# Nanobody variants against a polyketide cyclase

The target was a Terrabacteria group polyketide cyclase, possibly a single domain of it.

Target sequence: METTIEYAVHTGDRRTAMELAGAALRSDGHRVDALPGSIVAEAGSRLLTVLLGALVHPGREYRRYELVVSTAGGRSTLTLRHADHGPAVAGGTIGAARRQEHWRRVTGSVERSLRSAGLLVGRVER

Starting nanobody, numbered sequentially: QVQLQESGGGLVQPGGSLTLSCAASGYGLITYADGWFRQAPGKENEGVAAIIVSDGSTTYADSVKGRFTISRDNAKDTVYLRMNSLKPEDTAIYYCASERYYSTSPDRNLYWGQGTQVTVSS

The two are predicted to dock like this:
Amino acid sequence: METTIEYAVHTGDRRTAMELAGAALRSDGHRVDALPGSIVAEAGSRLLTVLLGALVHPGREYRRYELVVSTAGGRSTLTLRHADHGPAVAGGTIGAARRQEHWRRVTGSVERSLRSAGLLVGRVER
Amino acid sequence: QVQLQESGGGLVQPGGSLTLSCAASGYGLITYADGWFRQAPGKENEGVAAIIVSDGSTTYADSVKGRFTISRDNAKDTVYLRMNSLKPEDTAIYYCASERYYSTSPDRNLYWGQGTQVTVSS
Repeated sequence: METTIEYAVHTGDRRTAMELAGAALRSDGHRVDALPGSIVAEAGSRLLTVLLGALVHPGREYRRYELVVSTAGGRSTLTLRHADHGPAVAGGTIGAARRQEHWRRVTGSVERSLRSAGLLVGRVER
Repeated sequence: QVQLQESGGGLVQPGGSLTLSCAASGYGLITYADGWFRQAPGKENEGVAAIIVSDGSTTYADSVKGRFTISRDNAKDTVYLRMNSLKPEDTAIYYCASERYYSTSPDRNLYWGQGTQVTVSS
């Protein structure tokens, strides 16, 4: 079940917003790859997550996100989503809760960064 | 690409010892962690042990703690599983796994060996 969040900014701010979002993701402990119009952020370990399941430490639990910018008129939207490609479902209910906590932390970190810089004009979570 | 080849499996009596090794071929990738998994007939795949390359830290399944030791020779790009005090319950196909990445990408990928049979029987 994929969850997404959209951050709206003015189009003139889109480059700065992506840079701030990337920096927020790096500061939050992710390995970040910034491409034109997109960012991939990854953390934790695939191997340890599969091996330990419910017992994996939250900091070592594997997660991957993608942030993509799209533009319509004077608005640009930064869309953040889970970017796992068929991850093993590990840890059952405990694992699902950890993944949701990671999501809340990541989405909050990006939001705070954009808001603190005065760039955030709207936000929608789906 | 990376290919992983396990060796060292075989038939051993209860209480005996075996050492498995897993050699990697195909350079250009950096190893984050190596591990061992096993699958007994009719059972799900089970994590056995893992080692993180950067600090040498290890993790073991409760069922093997104190009996199995994972280690790695970084120069040979080879991971080992020393198995002592073997029990019939340890009978399984053992698979090595390796989590690796290119220094130019955040993407980490998990690679698997083809497996080696360990049979513990009287």

All structures and binding effects described here were computed, not measured.

## CDR1 near target Ser45

The first trial, Y32Q/A33I, gave a poorer predicted binder than the starting design, which remained the template (the best design so far). Binder Tyr32 had rested against target Ser45 and hydrogen-bonded to Arg60, while binder Ala33 grazed target Leu47. The variant could not be placed reliably. Losing the ring or crowding Leu47 could have been responsible, but the swaps were not separated.

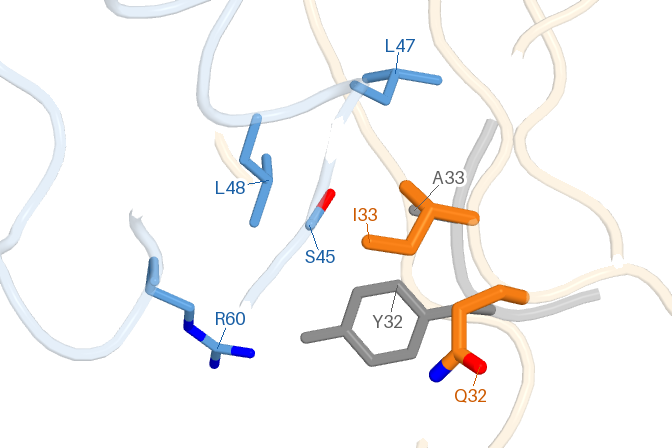
Y32Q/A33I near target Ser45, Leu47, Leu48 and Arg60, with old side chains gray, new ones orange and target residues blue. Throughout, dashed lines are the polar contacts of just the one model drawn; the description keeps to bonds found in a majority of the models.

## CDR3 along the target strands

P106A left predicted affinity about level and was not kept. Binder Pro106 had lain against target Arg31 and Asp33. Alanine retained those neighbors, added Val32 and made backbone hydrogen bonds to Arg31 and Asp33, suggesting that the proline ring was dispensable.

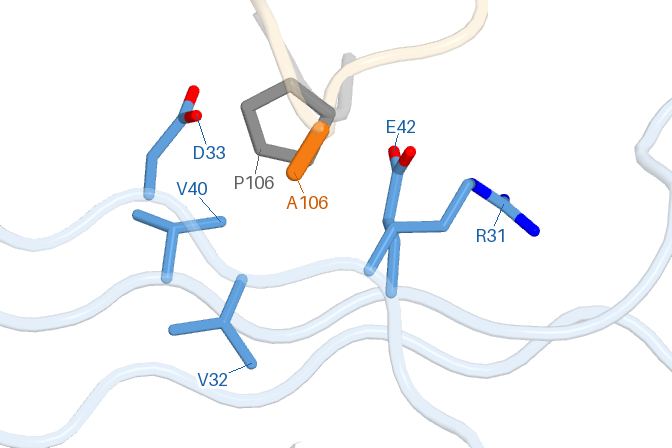
P106A beside target Arg31, Val32 and Asp33.

S98F/R108W also made little predicted difference, and the template stood. Binder Ser98 had brushed target Leu47, whereas phenylalanine found no lasting partner. Binder Arg108 had sat against the like-charged target Arg31 and formed hydrogen bonds involving backbone atoms with Glu42, Gly44 and Arg46. Tryptophan instead met target Arg46, Val50, Gly86 and Pro87 in a shifted pose. Target Arg60 traded its hydrogen bond with binder Tyr32 for a salt bridge with binder Asp55, and binder Pro106 lost its strand contacts. Gains and losses may have canceled.

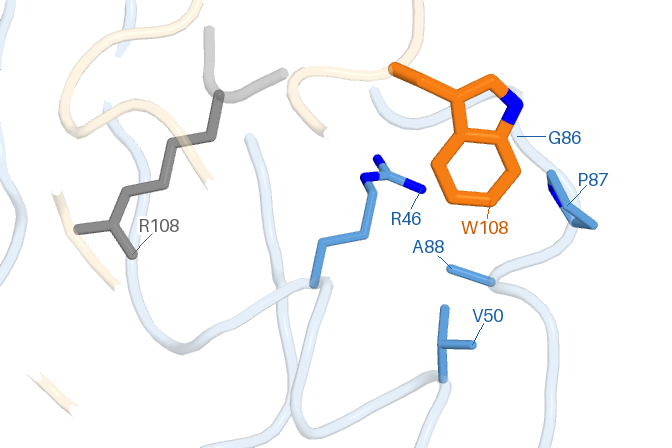
R108W near target Arg46, Val50, Gly86 and Pro87, with the old binder laid onto the new pose.

## CDR1 and CDR2 at the target helix

With Y32W/T59I, predicted affinity rose, and this variant became the template. Binder Trp32 gave up the tyrosine's hydrogen bond to target Arg60 but kept Ser45 and reached Leu48. Binder position 59 moved from target Leu52 to Leu48 and Leu51, while binder Ile52 lost contact with Leu48. Greater nonpolar coverage of these leucines was a plausible cause, although neither swap could be credited individually.

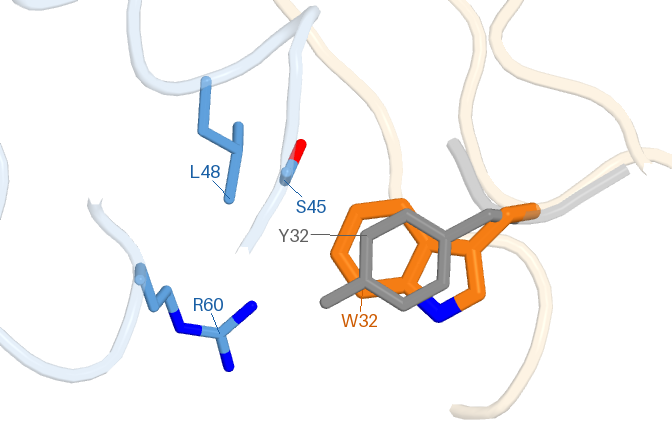
Y32W near target Ser45, Leu48 and Arg60.

## CDR3 around target Glu42

R108Y was predicted to destabilize the complex severely and was discarded. The arginine's contacts with target Arg31, Glu42 and Arg46 gave way to an unresolved binding mode. Because tryptophan had been tolerated here alongside S98F, aromatic bulk alone did not explain the result.

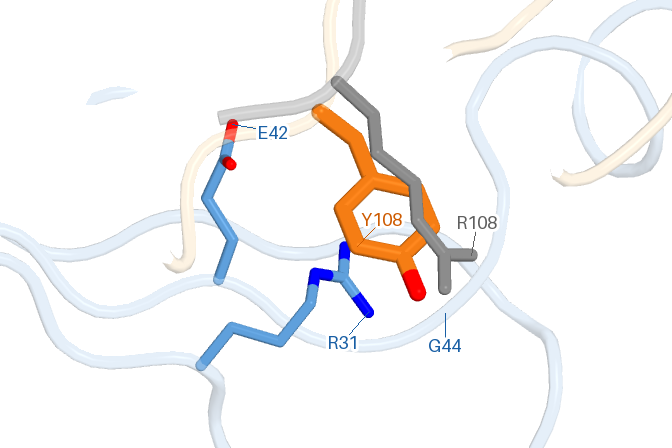
R108Y near target Arg31, Glu42 and Gly44.

D107S produced a better predicted binder and was carried forward. Binder Asp107 had formed a salt bridge with target Arg64, but also lay close to the negative Glu42. Serine only skimmed Glu42. Relief of charge repulsion apparently outweighed the lost salt bridge.

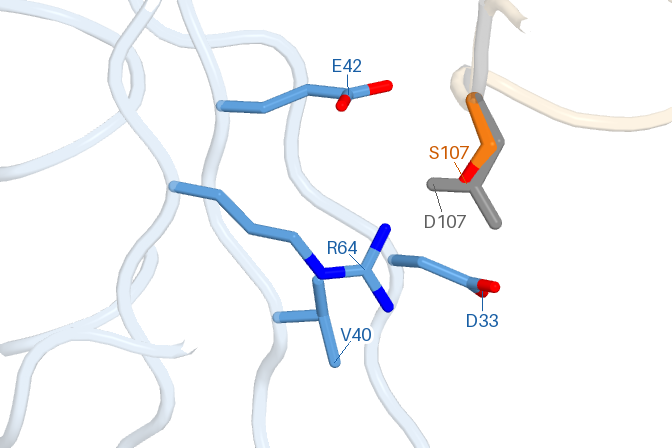
D107S near target Glu42 and Arg64.

Predicted affinity rose again with S107F, which entered the template. Where serine had made scant contact, the binder's phenylalanine spread across target Arg31, Val32, Asp33, Val40 and Glu42. Even a charged strand surface offers nonpolar carbon, both in its valines and in the stems of its charged side chains. Covering this probably compensated for two losses at target Arg31: a backbone hydrogen bond from binder Pro106 and packing by binder Arg108.

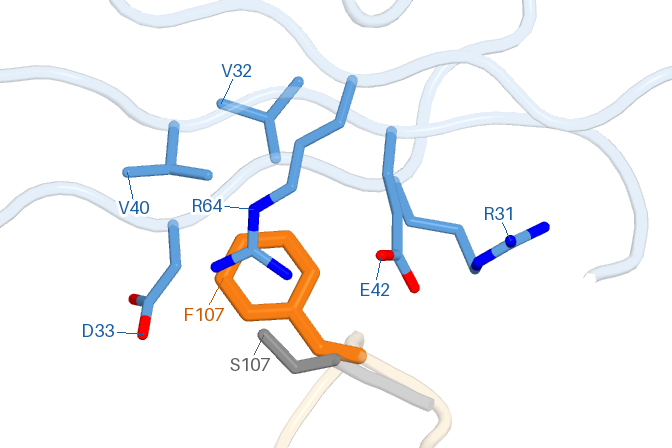
S107F against target Arg31, Val32, Asp33, Val40 and Glu42.

## CDR3 between the helix and strands

L110G gave a far poorer predicted binder and was dropped. Binder Leu110 had nestled against target Arg46 and Leu47, and with glycine no dependable arrangement emerged. Removing the side chain probably cost nonpolar contact and may have loosened the loop.

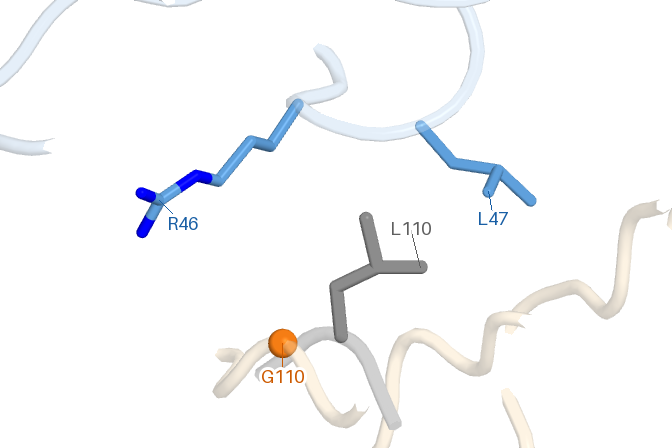
L110G beside target Arg46 and Leu47.

F107D/N109D was predicted to destabilize the complex, so the template was retained. Binder Asp107 recovered the salt bridge to target Arg64, but surrendered the ring's broad contact and sat near the acidic Asp33 and Glu42. Binder position 109, previously without a steady partner, gained a salt bridge to target Arg46, and binder Pro106 and Arg108 regained their Arg31 contacts. The decline was consistent with the earlier trials at 107, though the effect of N109D was not isolated.

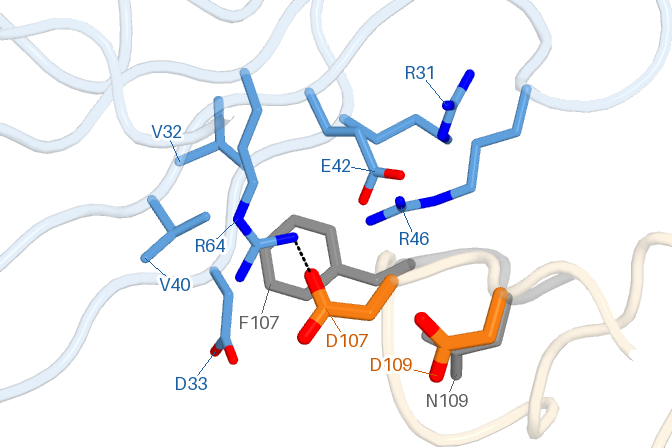
F107D/N109D near target Asp33, Glu42, Arg46 and Arg64.

Predicted affinity fell steeply with R108P/L110R, and neither swap was kept. In the template, binder Arg108 hydrogen-bonded to target Glu42 through its own backbone and to the backbone of Gly44, while binder Leu110 covered target Arg46 and Leu47. The variant had no trustworthy placement. Proline lacks a backbone NH and arginine brings charge to a nonpolar contact, so either could have contributed.

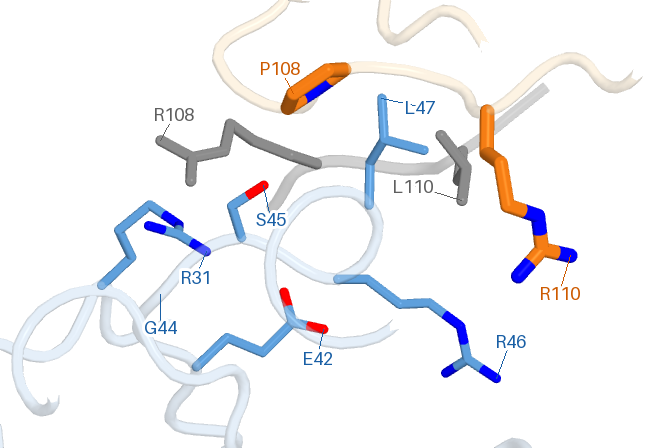
R108P/L110R near target Glu42, Gly44, Arg46 and Leu47.

## Binder contacts with the helix leucines

I59L was neutral for predicted affinity, and isoleucine stayed. Binder Ile59 had pressed against target Leu51, whereas leucine lightly touched Leu48 and Leu52. This CDR2 position seemed to accept either nonpolar shape.

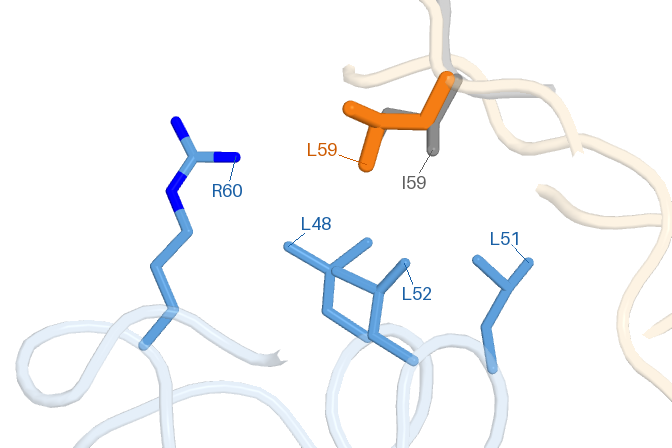
I59L beside target Leu48, Leu51 and Leu52.

The G35D variant was a much poorer predicted binder and was set aside. Binder Gly35, in CDR1, had made only glancing contact with target Leu47, and the aspartate variant could not be positioned with confidence. The added side chain may have crowded this leucine or buried an unpaired charge.

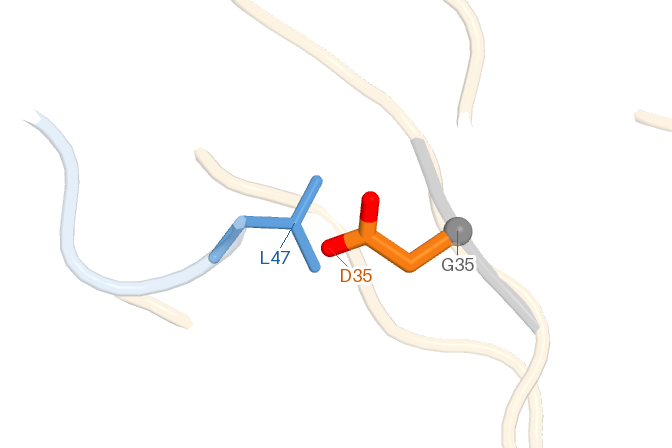
G35D near target Leu47, with the variant laid onto the earlier design's pose.

L110R alone was predicted to destabilize the complex strongly and was not adopted. The binder leucine's contacts with target Arg46 and Leu47 were replaced by an uncertain binding mode. This swap was therefore sufficient for a large decline without R108P. Like glycine, arginine removed a compact hydrophobic side chain, and it may also have repelled target Arg46.

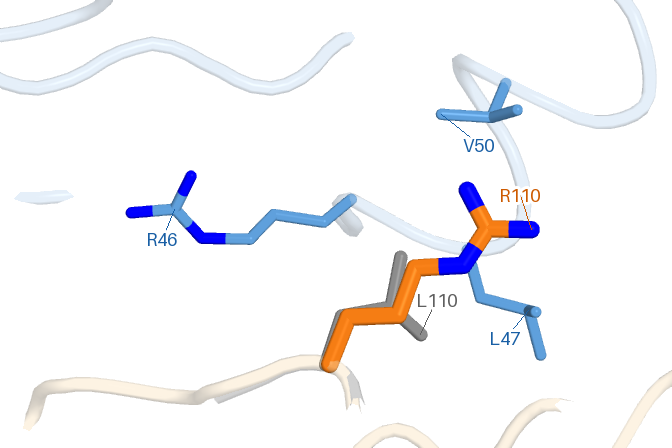
L110R near target Arg46, Leu47 and Val50, with the variant laid onto the earlier design's pose.

## CDR3 and CDR1 near target Glu42 and Leu47

F107I left predicted affinity essentially unchanged, and phenylalanine remained. The binder's isoleucine contacted target Asp33 and Glu42 but no longer Arg31, Val32 or Val40. An uncharged, hydrophobic side chain thus appeared to matter more than the ring's full reach.

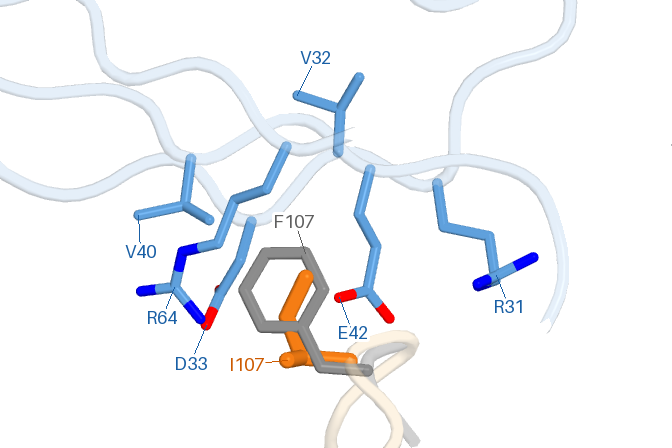
F107I near target Arg31, Val32, Asp33, Val40 and Glu42.

With G35L/R108Y, predicted affinity fell sharply, leaving the template in place. Binder Gly35 had bordered target Leu47, and binder Arg108 had bonded to target Glu42 and Gly44. No reliable complex was obtained for the variant. R108Y alone had been similarly damaging in an earlier template, so the contribution of G35L was unknown.

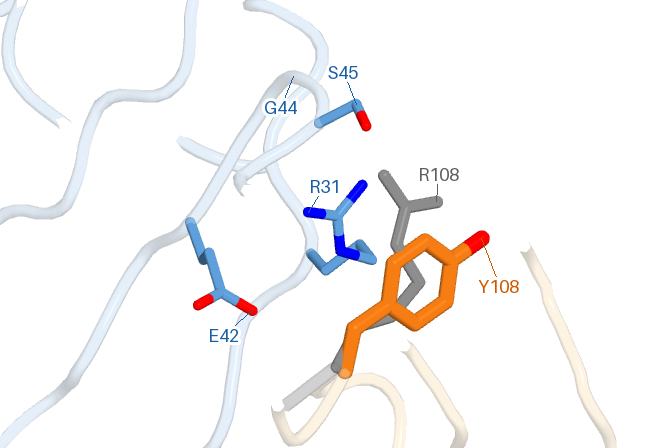
G35L/R108Y, with position 108 shown near target Arg31, Glu42, Gly44 and Ser45.

## The interface as a whole

The best design carried Y32W/T59I/D107F. It was a far better predicted binder than the start, with a moderately confident modelled interface.

Final sequence: QVQLQESGGGLVQPGGSLTLSCAASGYGLITWADGWFRQAPGKENEGVAAIIVSDGSTIYADSVKGRFTISRDNAKDTVYLRMNSLKPEDTAIYYCASERYYSTSPFRNLYWGQGTQVTVSS

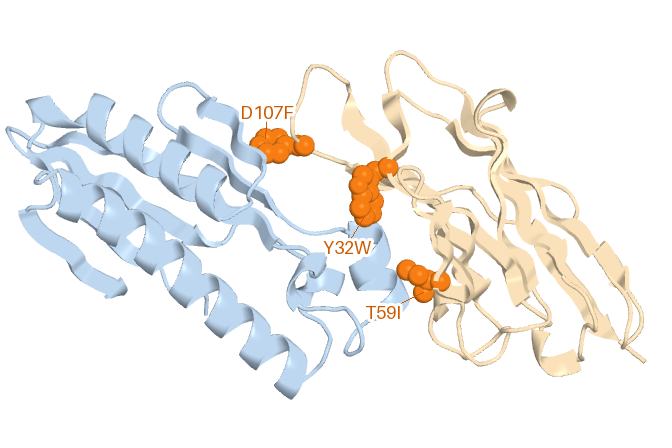
The final complex, with the target pale blue, the binder pale orange and side chains differing from the start as orange spheres.

The predictions favored nonpolar coverage of the target helix at Leu47, Leu48, Val50 and Leu51. Binder Trp32, Ile59 (or leucine) and Leu110 supplied this, together with the untested framework residues Phe37 and Trp112. Binder Glu99, also never varied, hydrogen-bonded to target Ser45 and the backbone of Arg46 and Leu47.

On the target strands around Asp33 and Glu42, the predictions favored phenylalanine or isoleucine at binder 107, with proline or alanine at 106. Arginine was the safest choice at binder 108, where tryptophan was tolerated only alongside S98F and in a shifted pose.

The predictions argued against aspartate at binder 107 despite its salt bridge, glycine or arginine at 110, tyrosine at 108, aspartate in place of Gly35, and the Y32Q/A33I pair.